Side-chain replacements in a nanobody against a lipoate–protein ligase

A valine near the end of a helix offers a binder two things at once: a greasy side chain to lean against and a backbone available for hydrogen bonding. It sits in the middle of the site studied here, with acidic residues nearby. The target is a lipoate–protein ligase from Chloroflexota, possibly just one domain of it, and the binder is a nanobody of 114 residues.

Target sequence: MKTATLTRKIPGGKLVRLDLTYSDHIESAKITGDFFLHPEDTLEALVAVIQGTALPINPTALTAKLEQVLADNNAQLIGASPADLVAILQEALT

Starting nanobody: QVQLVESGGGLVQAEGSLRLSCLVSGDIGENYILGWYRQAPGKQREFVARIWSTGRTEYADSVRGRFTISKDNSKKTLYLQMGSLQPEDTAVYYCRLVDYRIYWGQGTQVTVSS

The predicted pose of the binder on its target:
Amino acid sequence: MKTATLTRKIPGGKLVRLDLTYSDHIESAKITGDFFLHPEDTLEALVAVIQGTALPINPTALTAKLEQVLADNNAQLIGASPADLVAILQEALT
Amino acid sequence: QVQLVESGGGLVQAEGSLRLSCLVSGDIGENYILGWYRQAPGKQREFVARIWSTGRTEYADSVRGRFTISKDNSKKTLYLQMGSLQPEDTAVYYCRLVDYRIYWGQGTQVTVSS
Repeated sequence: MKTATLTRKIPGGKLVRLDLTYSDHIESAKITGDFFLHPEDTLEALVAVIQGTALPINPTALTAKLEQVLADNNAQLIGASPADLVAILQEALT
Repeated sequence: QVQLVESGGGLVQAEGSLRLSCLVSGDIGENYILGWYRQAPGKQREFVARIWSTGRTEYADSVRGRFTISKDNSKKTLYLQMGSLQPEDTAVYYCRLVDYRIYWGQGTQVTVSS
């Protein structure tokens, strides 16, 4: 069981922090920061889709899943994109 | 679409046992979290237990060792086995699913008499 914490400022955007535990898959994930997300409970669905993902991640596939979460919840995410989140996630896991 | 239907609630004596069920219908994602929450009168809804699609479990401290969460993938059913029940466990118990969306069941009443 490994842990990772990574904080990044999105160019033209907001601060994002990831707190992860992982093995051969993502065991737990916490996403925090100054970005805007509404409805706010959409964050749990983003995390639910990330947790259980096998490593190494497929960044294109995972980005598409996070985009689907936003679409399915009619959500607004401002200050970070699904691609931004996946890029930070991938960096944290290396 | 996805629906959650709880059953198994009722009246039980203190120190008794009860098993709650939650039938999940519809298509759900590969990665998900199923869980039980409860709300006692005049209190906020609180976490009880959850189980990940991977089989990992987590419990609230107040129920650890007394309650067991499990799932049967073939029956698409989530369970909560409640043992050593106390009056403070009296609440409406809700099933919750998180995948691409968040779903709640309608709740089932559990009443523990002394």

Every structure here, and every verdict on whether binding rises or falls, comes from computation and not from measurement. Residues are numbered sequentially along each chain, without an antibody numbering scheme.

That valine is the target's V49. In the starting model, the nanobody's CDR1 reaches it through N31, while I33 rests against the target's A48. In CDR2, W52 lies against the target's Q51. CDR3 covers the helical part of the site, where the binder's R96, V98, Y100, R101 and I102 meet a surface running from the target's D41 to N73. Each mutant makes one replacement in the current lead, the best design so far, which at first is the starting nanobody.

Mutant 1. Relative to the current lead, Y100M in CDR3 is predicted to weaken the association with the target. The tyrosine lies against the target's V49, K65, Q68 and V69, and its backbone hydrogen-bonds to N73. Methionine keeps that bond and the contact with Q68 and V69 but loses V49 and K65, probably because a slim chain covers less surface than a ring. Elsewhere, the binder's R96 gains a salt bridge to the target's D41, and its N31 loses a hydrogen bond to T53. Tyrosine stays.

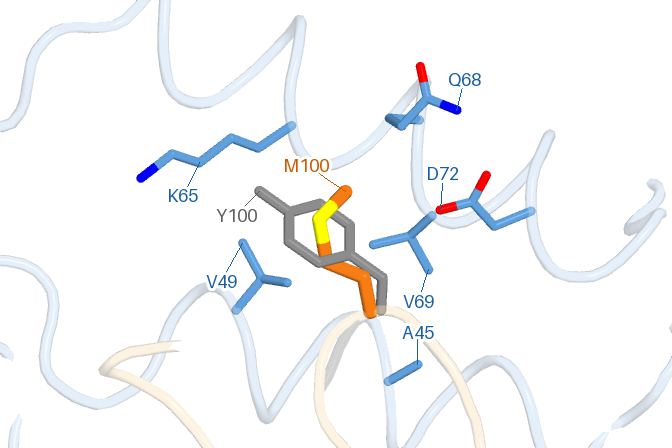
Y100M, with the old side chain in gray, the new one in orange, and target residues including V49, K65, Q68 and V69 in blue. Each close-up shows one of several predicted models, with close polar atoms joined by dashes; the text counts only contacts that most of the models share.

Mutant 2. In the I33V variant, predicted recognition of the target is improved over the current lead. This CDR1 isoleucine rests against the target's A48, whereas valine, shorter by one carbon, only grazes it. Reduced contact does not itself explain a gain, though a smaller branched side chain may let neighboring residues settle more comfortably against the helix. I33V is carried forward.

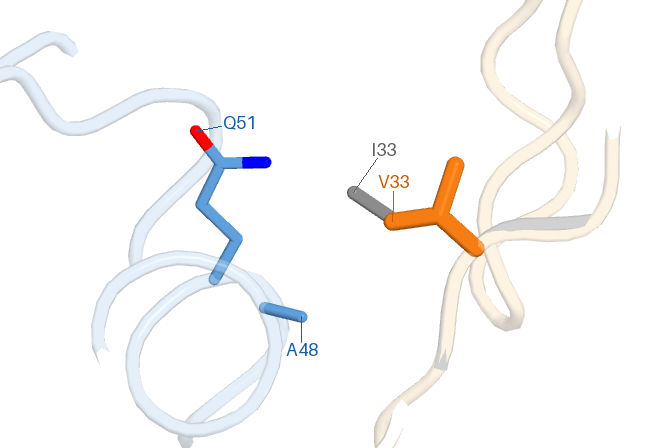
I33V beside the target's A48 and Q51.

Mutant 3. If you make G55D in this binder, predicted binding to the target drops sharply. The CDR2 glycine has no steady contact with the target, and with aspartate the complex can no longer be modelled reliably. No lost contact accounts for this. Glycine can adopt backbone angles that other residues find costly, so the loop may depend on it for shape. The lead keeps G55.

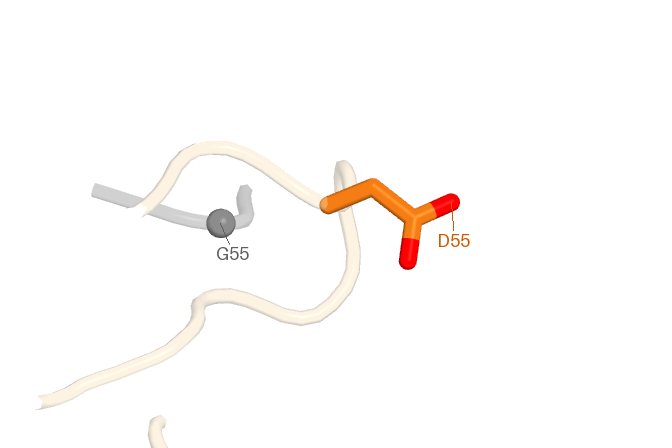
G55D, with no target residue near enough to be drawn.

Mutant 4. Binding-wise, the Y100F variant is predicted to be severely impaired. Phenylalanine keeps the ring that lies against the target's V49, K65, Q68 and V69 and removes only the hydroxyl, yet no dependable binding arrangement emerges. The tyrosine's hydrogen bond to N73 uses its backbone, so the contacts reveal no specific job for the hydroxyl. A polar tip may suit the neighborhood of K65 and Q68, but that is an inference. Y100F is dropped.

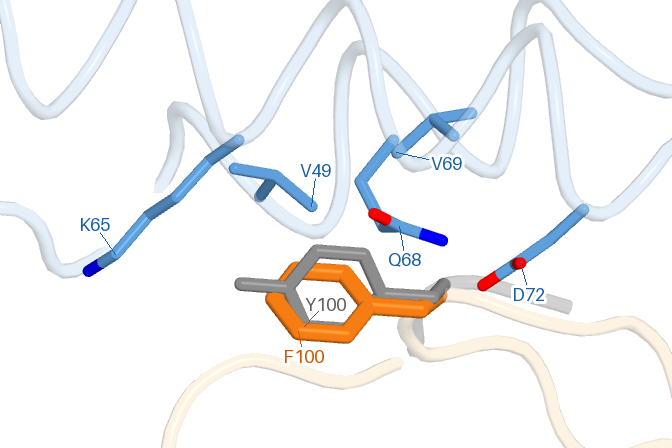
Y100F among the target's V49, K65, Q68, V69 and D72.

Mutant 5. The binder bearing T54S is expected to engage the target far less tightly than the current lead does. This CDR2 threonine only brushes the target's H25 and G52. Serine retains the hydroxyl and gives up a methyl group, and the nanobody's placement becomes uncertain. Such light contacts hardly explain so large a loss; the branched threonine may help hold the loop in shape. It is retained.

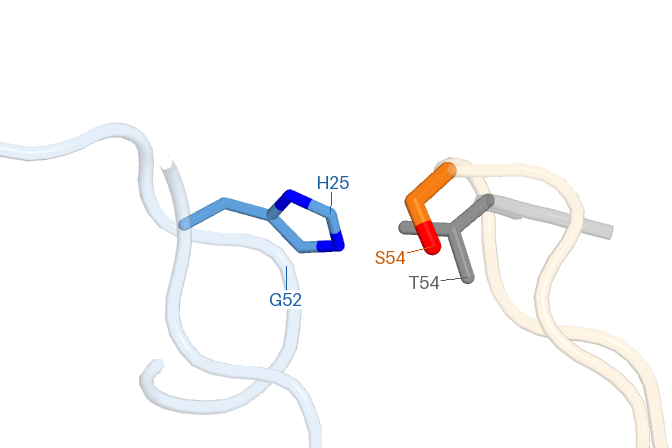
T54S near the target's H25 and G52.

Mutant 6. Relative to the current lead, N31G is predicted to weaken the association greatly. In the lead, this CDR1 asparagine hydrogen-bonds to the backbone of the target's V49 and Q51, bonds to T53 as well, and nestles against V49 and G52. A small amide suits the exposed backbone groups where a helix ends. Glycine has no side chain to offer them and also loosens the loop, which may be why no reliable complex results. N31 stays.

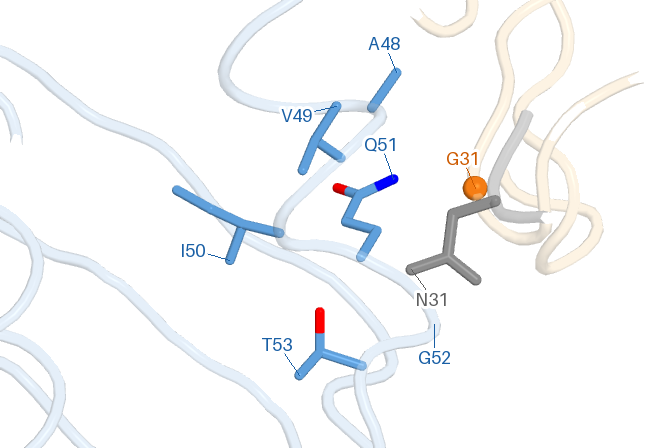
N31G beside the target's stretch from A48 to T53.

Mutant 7. In the R101S variant, modelled recognition of the target is poorer than in the current lead. The CDR3 arginine lies against the target's D72, while serine makes only glancing contact with D72 and N73. The replacement removes both reach and a positive charge beside an acidic residue, and either could account for the decline. The lead is unchanged.

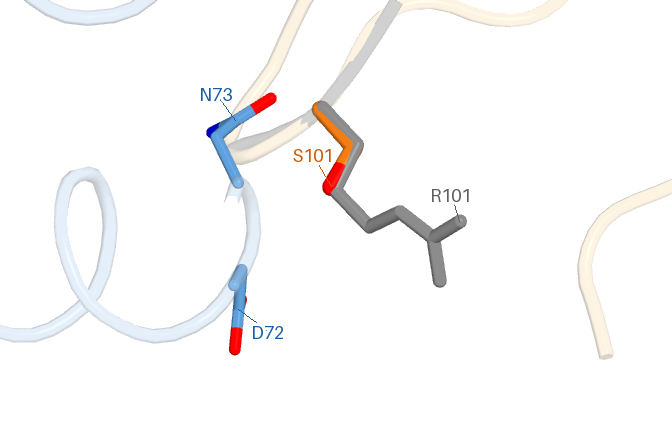
R101S next to the target's D72 and N73.

Mutant 8. If you make R96L, computed binding to the target goes down steeply. This CDR3 arginine forms a salt bridge with the target's E44. Leucine is shorter and uncharged, so it cannot pair with a carboxylate, and the model finds no convincing way to dock the mutant. The likely lesson is that E44 needs a positive partner. R96 is kept.

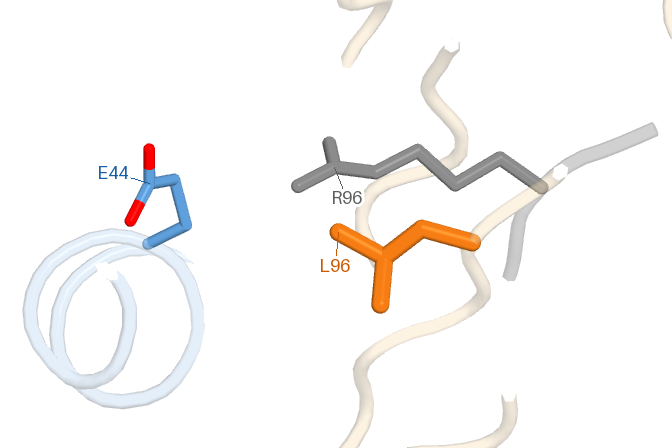
R96L facing the target's E44.

Mutant 9. Binding-wise, the Y100N variant is computed to be heavily impaired, and its position on the target is uncertain. Asparagine is polar, like the tip of tyrosine, but is much shorter and has no ring. It probably cannot cover the target's V49 and V69 or the hydrocarbon portions of K65 and Q68. Polarity alone appears insufficient here, and the replacement is discarded.

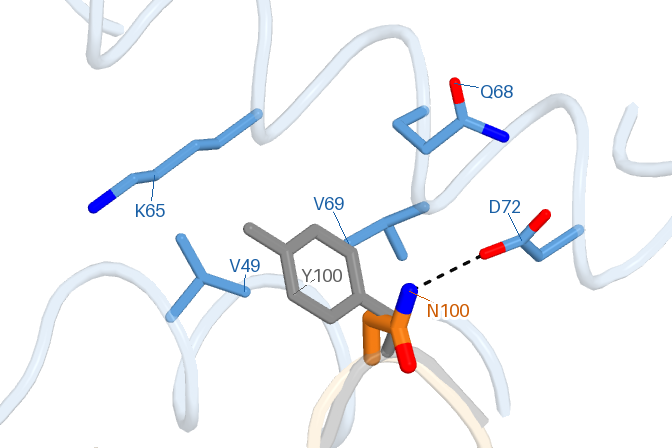
Y100N with the target's V49, K65, Q68, V69 and D72.

Mutant 10. The binder bearing I102R is predicted to engage the target much less tightly than the current lead does. The CDR3 isoleucine sits against the target's D41, so arginine might seem a natural source of a salt bridge. Instead, no trustworthy complex forms in the model. A long, charged side chain may crowd this spot or be repelled by the binder's own R96. An acidic neighbor does not guarantee that a positive charge will help, and I102 remains.

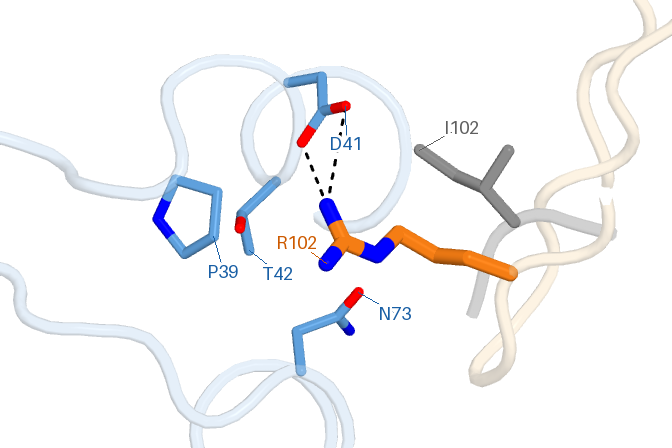
I102R near the target's P39, D41, T42 and N73.

Mutant 11. Relative to the current lead, Y100I weakens the predicted association by a wide margin. Isoleucine is hydrophobic, which should suit the target's V49 and V69, but it branches close to the backbone and lacks tyrosine's flat face and reach. With no well-defined complex to inspect, a poor match of shape is only a plausible explanation. The lead keeps its tyrosine.

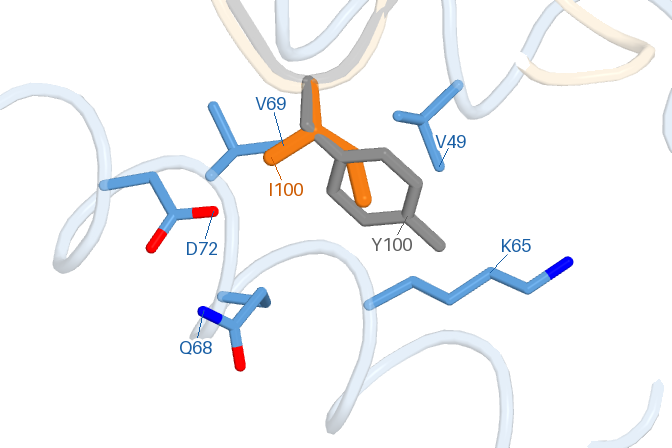
Y100I against the target's V49, K65, Q68, V69 and D72.

Mutant 12. In the R101K variant, recognition of the target is predicted to be better than in the current lead. Lysine lies against the target's D72 just as arginine does, so the contacts do not explain the gain. It preserves the length and positive charge that serine lacks, and its smaller head group may fit more easily. R101K joins I33V in the lead.

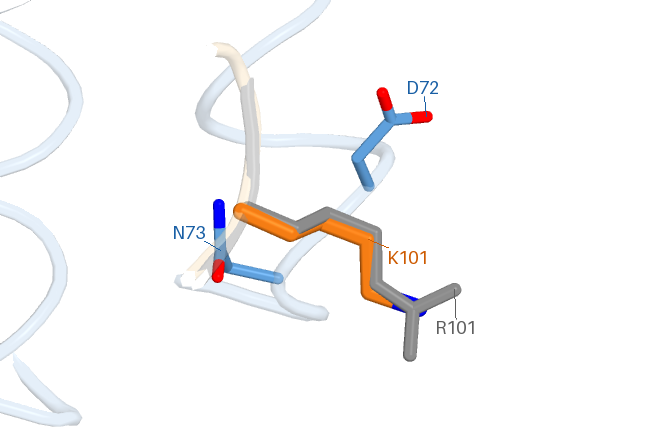
R101K alongside the target's D72 and N73.

Mutant 13. If you make N31H, expected binding to the target falls a long way. The asparagine fits against the target's V49, Q51 and G52, with hydrogen bonds to the backbone of V49 and Q51 and to T53. Histidine can also form hydrogen bonds, but its bulkier ring presents them in a different geometry. That mismatch may be why the mutant has no clear docking position. The replacement is not kept.

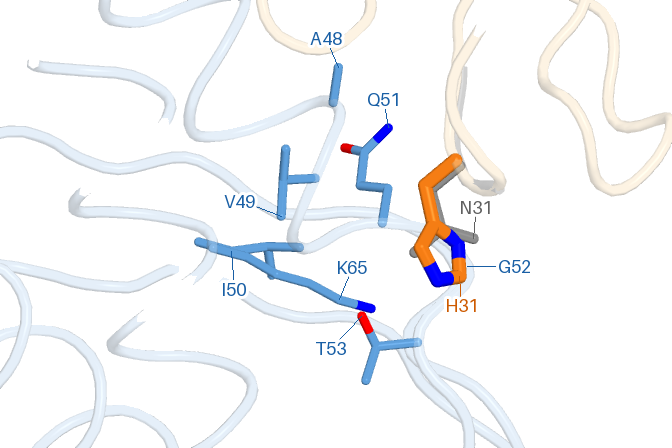
N31H beside the target's A48 to T53 and K65.

Mutant 14. Binding-wise, the N31Q variant is predicted to be strongly impaired. Glutamine keeps the hydrogen bonds to the target's V49, Q51 and T53 and adds one to K65, but loses the snug fit against Q51 and G52. Elsewhere, the binder's R50 gains a salt bridge to the target's E44, and its W52 gains contact with V47 and A48. Meanwhile, the binder's R56 loses its hydrogen bond to the backbone of the target's E27, and its V98 leaves A48. The extra methylene seems to shift the whole interface, and the new contacts do not compensate. Asparagine stays.

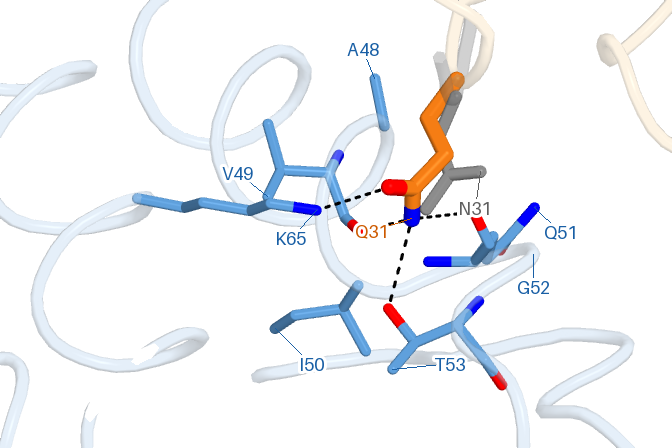
N31Q with the target's A48 to T53 and K65.

Mutant 15. The binder bearing K101Y is modelled as engaging the target far less tightly than the current lead does. A flexible, positive side chain against the target's D72 gives way to a rigid, neutral ring, and the binding arrangement becomes unreliable. Serine also lacks the charge but has a milder effect, which suggests that the ring's bulk adds a penalty of its own. K101 is retained.

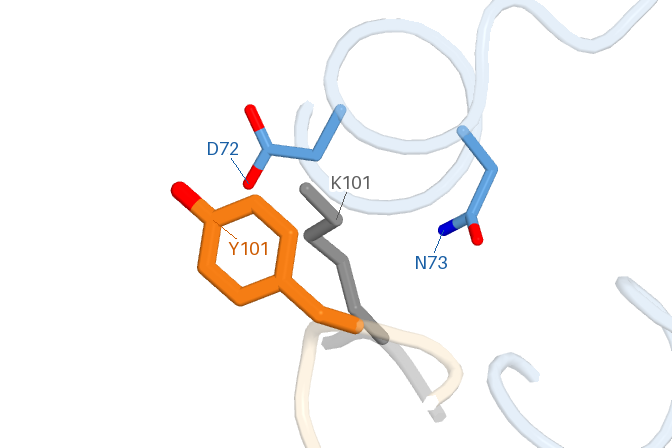
K101Y beside the target's D72 and N73.

Mutant 16. Relative to the current lead, Y100K is expected to weaken the association drastically. Lysine has length, but it offers little flat surface to the target's V49 and V69 and would bring a positive charge close to K65. Either feature could explain why no credible complex is found, despite the acidic D72 nearby. Y100 stays in place.

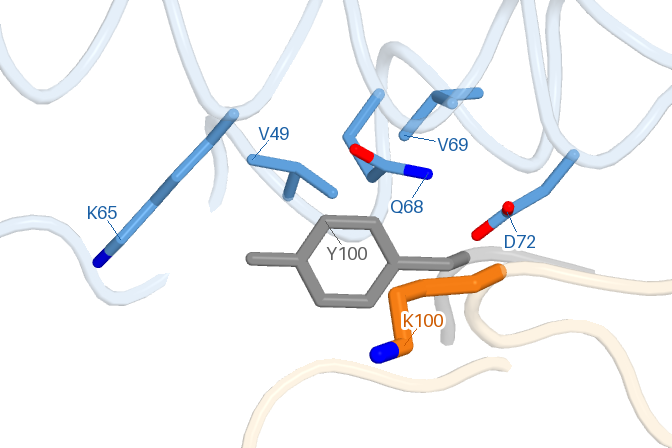
Y100K amid the target's V49, K65, Q68, V69 and D72.

Mutant 17. In the D99S variant, computed recognition of the target is improved over the current lead. Aspartate and serine at this CDR3 position both make only faint contact with the target's A45, A48 and V49, so no new contact accounts for the gain. Removing a negative charge may help near these nonpolar residues, on a face that already carries D41, E44 and D72. D99S is carried forward.

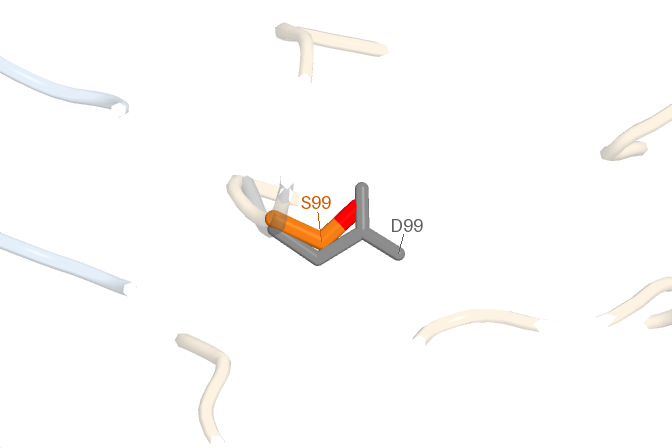
D99S, shown without target residues because none is close enough to be drawn.

The best design overall combines I33V, R101K and D99S. It is predicted to bind far better than the starting nanobody, and its interface is modelled with confidence.

Final nanobody: QVQLVESGGGLVQAEGSLRLSCLVSGDIGENYVLGWYRQAPGKQREFVARIWSTGRTEYADSVRGRFTISKDNSKKTLYLQMGSLQPEDTAVYYCRLVSYKIYWGQGTQVTVSS

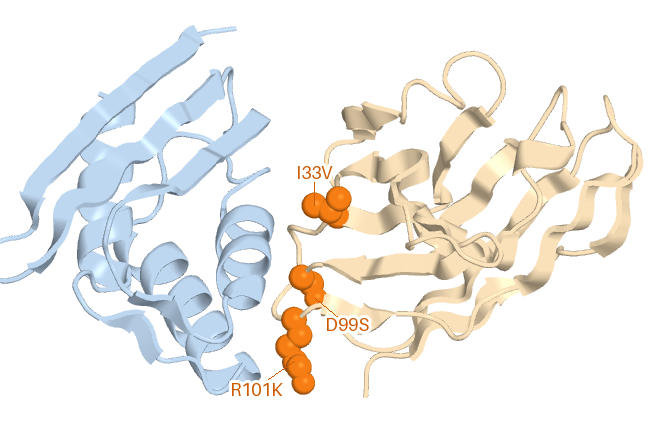
The whole final complex, with the target in pale blue, the binder in pale orange and the side chains that differ from the start as orange spheres.

The predictions favor a binder that holds on to a few closely fitted side chains. Position 31 calls for asparagine at the end of the target's helix, bonding to the V49 backbone and to T53; removing or enlarging it is costly. Position 100 calls for tyrosine across the target's V49, K65, Q68 and V69, where even phenylalanine is no substitute. Position 96 favors arginine opposite E44, and position 102 favors isoleucine over arginine beside D41. In the final model, further support comes from the binder's V98 against E44, A45 and A48, W52 against Q51, E30 paired with K65, and R56 bonded to the E27 backbone, although none of these positions is varied here.

Around that core, the predictions favor modest adjustments: the smaller valine at 33 near the target's A48, a neutral serine at 99, and a slender, positive lysine at 101 against D72. They argue against a ring or a very short side chain at 101, against losing the charge at 96, and against disturbing the binder's T54 and G55, which appear to matter even though they make little or no contact with the target.